# Residue swaps in an antibody Fv modelled against archaeal Alba

The Fv covers a largely helical surface of Alba, an archaeal DNA/RNA-binding protein. One helix presents a mostly hydrophobic face, while another ends in charged and polar residues that lead into a loop.

Alba sequence: MTDTPIRNQQHNEKFKSETNEIFIGNKPFMKYVVASLMQLQKQENKEAVIKARGKFISRAVDIAEVTKKKLKETDNLELKEEIKIGTDSFKNTEGKDINVSTIDILLRKQ

Starting Fv: VH: QVQLQESGPGLVKPSETLSLTCTVSGFSVTSYALHWVRQAPGKGLEWLGVITTTGSTYYNTPFTSRLTISVDTSKNQFSLKLSSVTAADTAVYYCARATFGYLAHWGQGTLVTVSS VL: EIVLTQSPDFQSVTPKEKVTITCRASQSVYGLLHWYQQKPDQSPKLLIKHASTLVSGIPSRFSGSGSGTDFTLTINSLEAEDAATYYCQQLLFYTSTFGQGTKLEIK

All structures and outcomes here come from computational assessment of the interface, not from experiment. HC and LC mark the binder's heavy and light chains, and target residues carry no chain prefix. Numbering is sequential along each chain and follows no antibody scheme.

Initially, the LC covers Alba M30, K31, V34, M38 and Q41 and also reaches K70 and E73. The HC mainly engages the stretch from L71 to N76. Each candidate is built on and compared with the parent sequence, meaning the best design at that point.

## HC T53→I, LC Y30→F and LC F93→Y

HC T53 in CDR-H2 hydrogen-bonds to the backbone of K72 and E73. LC Y30 in CDR-L1 lies against M30, K31 and V34, while LC F93 in CDR-L3 contacts M30 and bonds to K70 through its backbone. With the three swaps, predicted binding is reduced.

The new aromatic residues keep these contacts, and LC F30 adds P28. HC I53 retains its main-chain bond to E73 but has no hydroxyl for the side-chain bonds. That loss is a plausible cause, although the swaps are not separated.

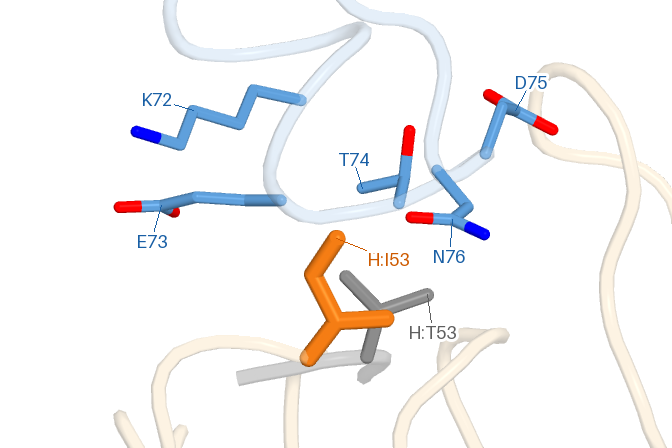
HC T53→I is shown beside Alba K72 to N76, with the old side chain gray, the new one orange and target residues blue. Only one of the repeated predictions is pictured each time, with dashes for its possible hydrogen bonds; a bond that most other predictions lack is treated as absent in the text.

## HC T53→N, LC Y30→V and LC G31→V

This candidate replaces the threonine bonded to K72 and E73, the tyrosine covering M30, K31 and V34, and a neighboring glycine that grazes V34. Predicted affinity decreases sharply. The complex cannot be modelled reliably, so the new contacts are unknown. Giving up a polar anchor and an aromatic contact together may weaken both sides of the interface.

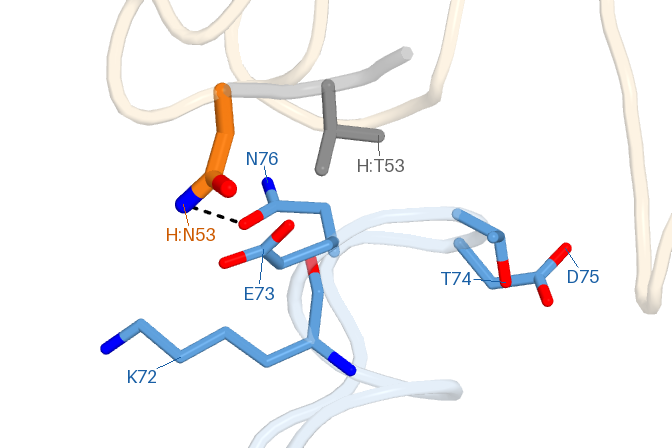
HC T53→N is shown with Alba K72 to N76.

## HC T53→I, LC L32→H and LC F93→I

The swap at HC T53, the partner of K72 and E73, is combined with changes to LC L32, which rests on V34, and LC F93, which meets M30 and K70. By the model, this candidate is less likely to bind. No dependable structure emerges, but a more polar side chain and the loss of a phenyl ring could both suit the hydrophobic helix poorly.

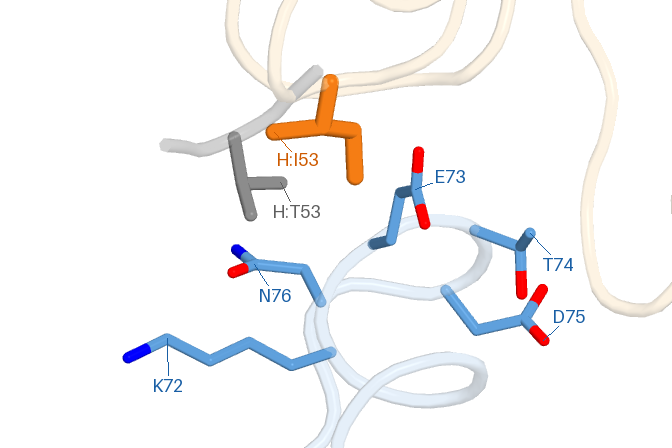
HC T53→I appears next to Alba K72 to N76.

## HC T53→R

Arginine alone replaces the threonine that bonds to the K72 and E73 backbone and lies against E73 and N76. The swap is expected to hurt greatly. The placement of the Fv is uncertain, so contacts offer no explanation, though a long, flexible side chain is probably a poor substitute for a hydroxyl held close to the main chain.

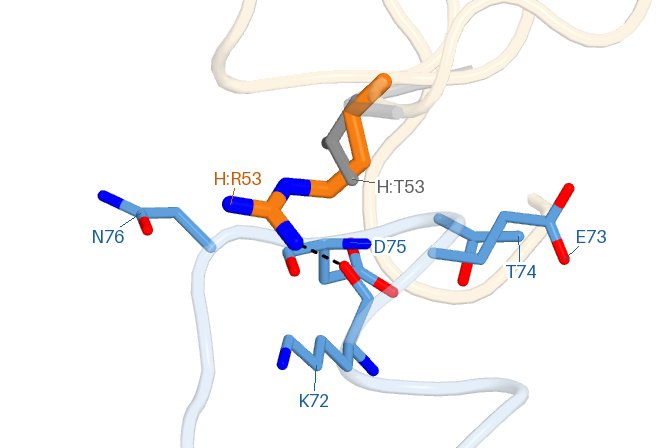
HC T53→R is drawn with Alba K72 to N76.

## HC A98→N

HC A98 in CDR-H3 makes only glancing contact with D75. With asparagine here, predicted binding is improved, and this candidate becomes the parent sequence.

HC N98 lightly touches T74 and D75, while LC H50 loses its hydrogen bond to Q41. These contacts do not clearly explain the gain, although a neutral amide may suit the polar end of the helix.

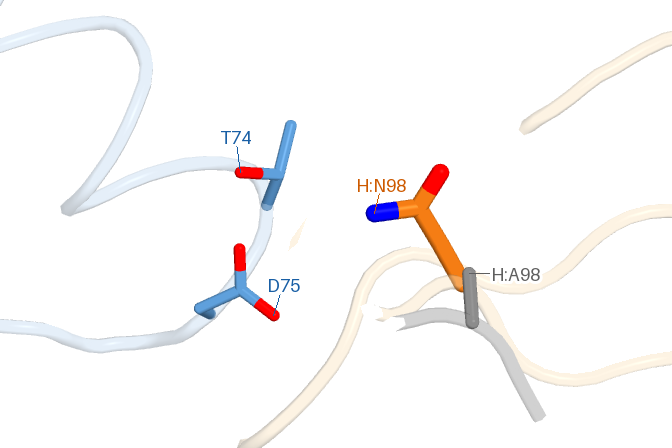
HC A98→N is shown near Alba T74 and D75.

## LC Y30→W

Tryptophan puts a larger ring system where LC Y30 covers M30, K31 and V34. Predicted affinity decreases. LC W30 keeps those partners and also reaches P28, so wider coverage is not enough. Tyrosine's shape or hydroxyl may fit better, but the contacts do not show why.

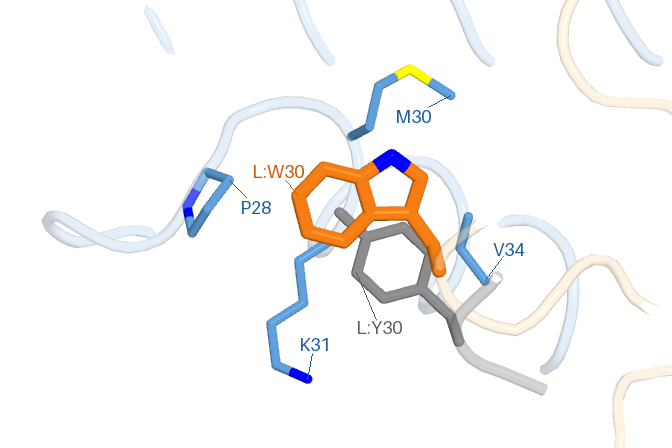
LC Y30→W is shown against Alba P28, M30, K31 and V34.

## HC S56→Y

HC S56 in CDR-H2 has no consistent contact with Alba. Swapping it for tyrosine leaves predicted binding essentially unchanged, and the parent sequence keeps serine. The ring only brushes E73, probably too lightly to matter.

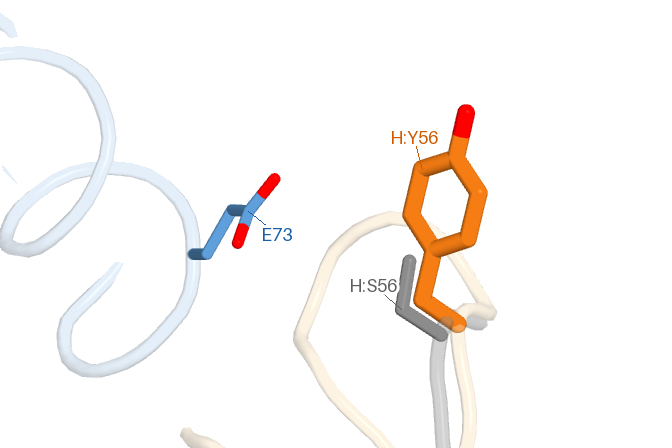
HC S56→Y is drawn with Alba E73.

## HC T53→R in the HC N98 background

Arginine again replaces the threonine bonded to the K72 and E73 backbone, now in a parent sequence carrying HC N98. Predicted binding is reduced.

HC R53 lies along K72 to D75 and keeps the bond to K72 and the main-chain bond to E73, but its side chain does not bond to the E73 backbone. Elsewhere, HC S31 gains contact with N76, and LC Y94 with T74. Threonine's precise bonding geometry appears to be worth more than this added contact.

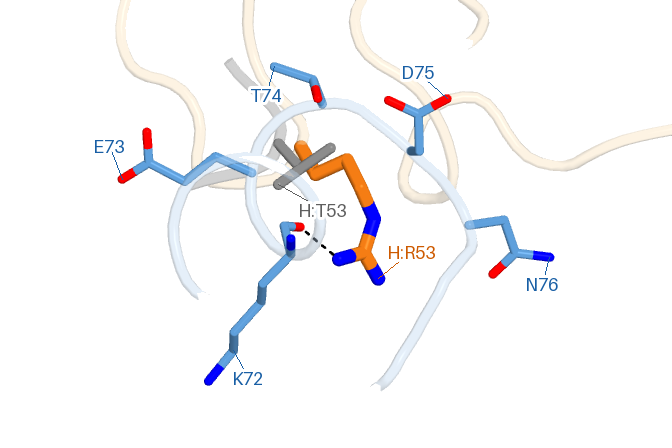
HC T53→R appears alongside Alba K72 to N76.

## HC T52→R

HC T52 in CDR-H2 rests against E73, so arginine brings a positive charge next to an acidic residue. The model makes this candidate less likely to bind.

HC R52 forms a salt bridge with E73, and hydrogen bonds appear from HC S31 to N76 and from LC K49 to Q41. The backbone bond to K70 shifts from LC F93 to LC L92, and LC Y94 no longer lies against E73. An ion pair may not repay the cost of desolvating the charges and disturbing the fit around this glutamate.

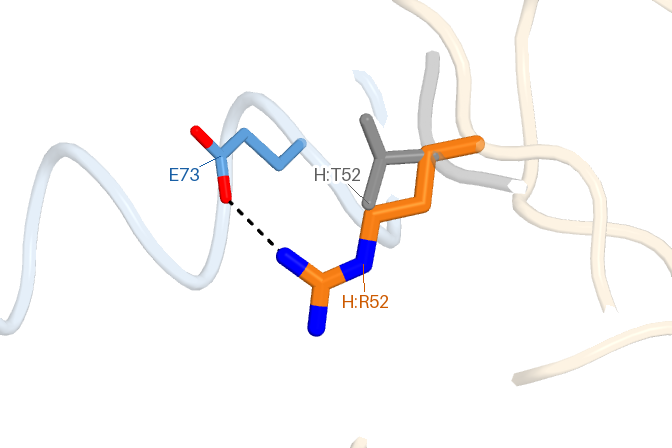
HC T52→R is shown with Alba E73.

## HC N98→D

HC N98 lightly touches T74 and D75, and aspartate keeps its shape while adding a negative charge. Predicted affinity decreases steeply. There is no trustworthy model of the complex, but repulsion from D75 is a reasonable inference given how little else changes.

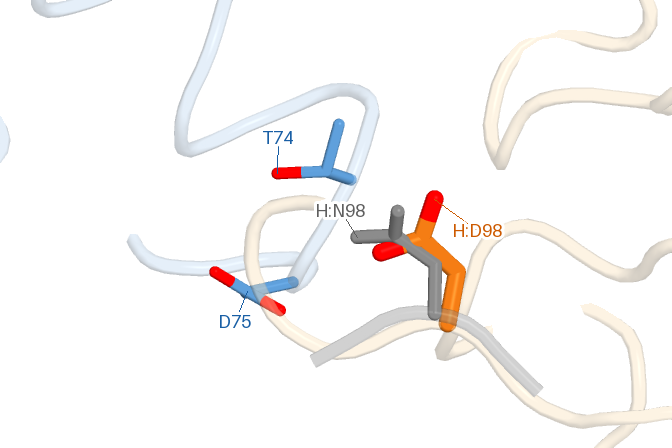
HC N98→D is drawn beside Alba T74 and D75.

## HC T52→I

Isoleucine preserves the branching of HC T52, which contacts E73, but is larger and lacks the hydroxyl. The swap is expected to help, and it joins HC N98 in the parent sequence.

HC I52 still rests on E73. HC S31 now lies against N76 and forms a main-chain hydrogen bond with it, and HC N98 bonds to D75. A nonpolar side chain may fit the aliphatic part of E73 better than threonine or arginine does, helping nearby loops settle.

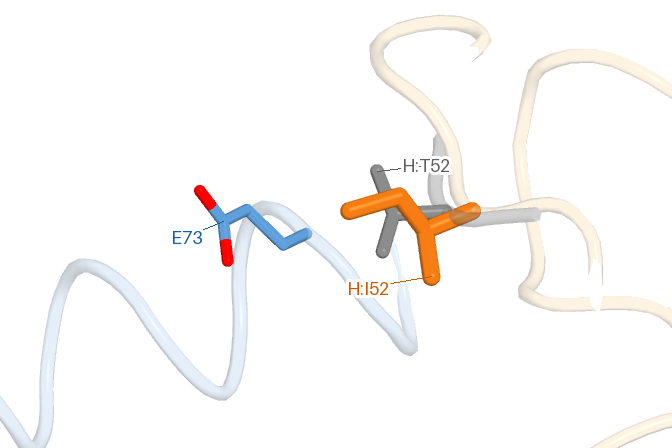
HC T52→I is shown against Alba E73.

## HC L34→S

HC L34 in CDR-H1 makes no lasting contact with the target. With serine, predicted binding is about the same, and the swap is not carried forward. HC S34 also stays off Alba, consistent with a position outside the contact surface.

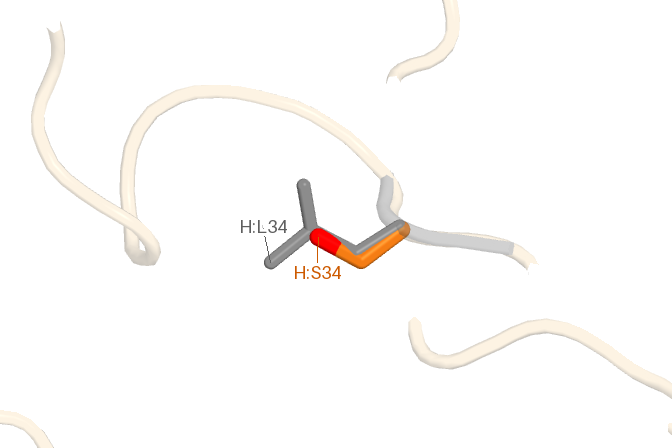
HC L34→S is shown with no target residue close enough to draw.

## LC Y30→V

Valine, this time as the only swap, replaces the ring spanning M30, K31 and V34. Predicted binding is reduced.

LC V30 keeps K31 and V34 but loses M30. The hydrogen bonds from HC N98 to D75 and from LC K49 to Q41 also disappear, as does the packing of HC S31 against N76. Together with the tryptophan result, this suggests that tyrosine is close to the preferred size.

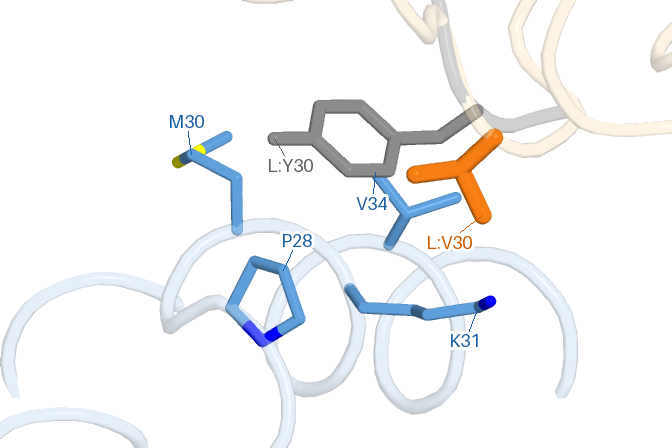
LC Y30→V appears with Alba P28, M30, K31 and V34.

## LC G31→K, LC L91→I and LC L92→H

LC G31 grazes V34. In CDR-L3, LC L91 has no stable target contact, and LC L92 lightly touches M30 and K70. Together, the swaps are expected to hurt.

LC K31 reaches M38, neither new CDR-L3 residue engages Alba, and LC F93 loses its backbone bond to K70. A shift in CDR-L3 or a charge near the hydrophobic helix could be responsible, but no single swap can be blamed.

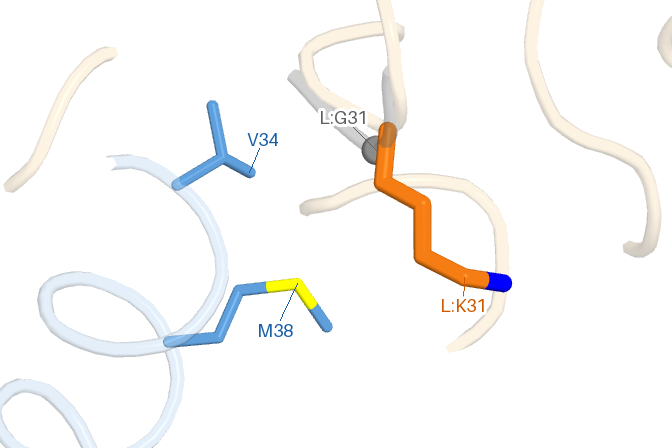
LC G31→K is drawn near Alba V34 and M38.

## HC T54→S

HC T54 in CDR-H2 just reaches E73, and serine removes its methyl group. Predicted affinity decreases. HC S54 makes no consistent target contact. The branched threonine may supply a small but useful contact, or help shape the loop that presents HC T53.

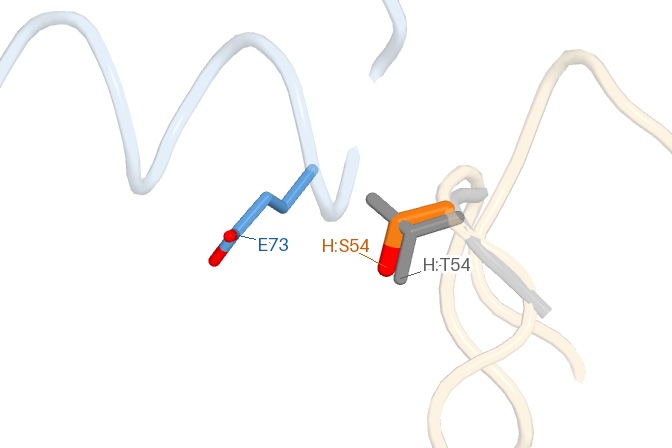
HC T54→S is shown with Alba E73.

## HC N98→S, HC G101→Q and LC V55→L

HC N98 hydrogen-bonds to D75, whereas HC G101 in CDR-H3 and LC V55 in CDR-L2 have no regular target partner. Predicted affinity increases, and all three swaps enter the parent sequence.

HC Q101 lies against L37 and hydrogen-bonds to T74, linking the two helices. HC S98 only grazes D75, and LC L55 stays off the target. HC F100 gains L37, and LC F93 gains V33 and L37. The backbone bonds from HC S31 to N76 and from LC F93 to K70 are lost, along with the contact of HC Y32 with D75. Better burial of L37 plausibly outweighs these losses, though the gain can be assigned only to the combination.

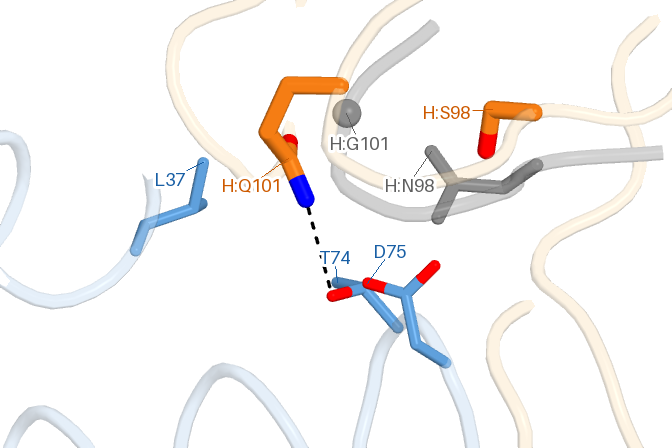
HC G101→Q and HC N98→S are shown with Alba L37, T74 and D75.

## The resulting Fv

The best design overall carries HC T52→I, HC A98→S, HC G101→Q and LC V55→L. Its predicted binding is greatly improved over the start, and its interface is modelled with confidence.

Final Fv: VH: QVQLQESGPGLVKPSETLSLTCTVSGFSVTSYALHWVRQAPGKGLEWLGVIITTGSTYYNTPFTSRLTISVDTSKNQFSLKLSSVTAADTAVYYCARSTFQYLAHWGQGTLVTVSS VL: EIVLTQSPDFQSVTPKEKVTITCRASQSVYGLLHWYQQKPDQSPKLLIKHASTLLSGIPSRFSGSGSGTDFTLTINSLEAEDAATYYCQQLLFYTSTFGQGTKLEIK

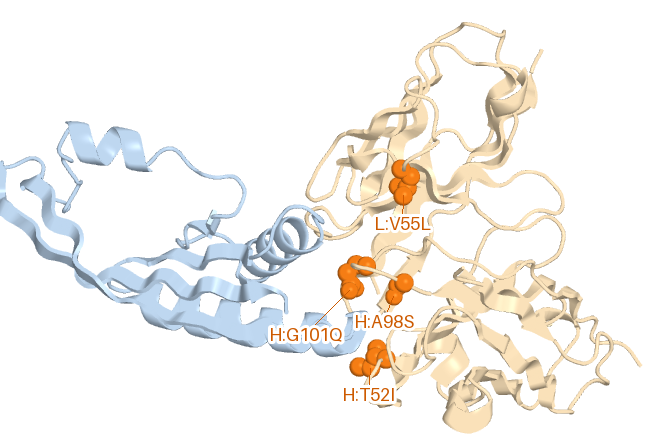
The whole final complex shows Alba in pale blue and the Fv in pale orange, with side chains that differ from the start as orange spheres.

## What Alba favors in a binder

At the polar helix end, the predictions favor compact, branched CDR-H2 residues: isoleucine at HC 52 against E73, threonine at HC 53 for the K72 and E73 backbone, and threonine at HC 54. HC A33 adds a main-chain bond to T74, and LC Y94 bonds to E73. Near D75, HC 98 appears best kept small, polar and neutral.

On the hydrophobic helix, the predictions favor aromatic and aliphatic cover. LC Y30 spans M30, K31 and V34, LC L32 meets V34, and LC H50 meets M38 and Q41. LC F93 and HC F100 close around L37, with the latter also reaching L40, L71 and L77. Glutamine at HC 101, assessed only in combination, offers both a contact with L37 and a hydrogen bond to T74.

The predictions disfavor arginine at HC 52 or HC 53 despite the nearby acidic residues, aspartate at HC 98, and either tryptophan or valine at LC 30. On this surface, an added contact or a complementary charge does not by itself improve predicted binding.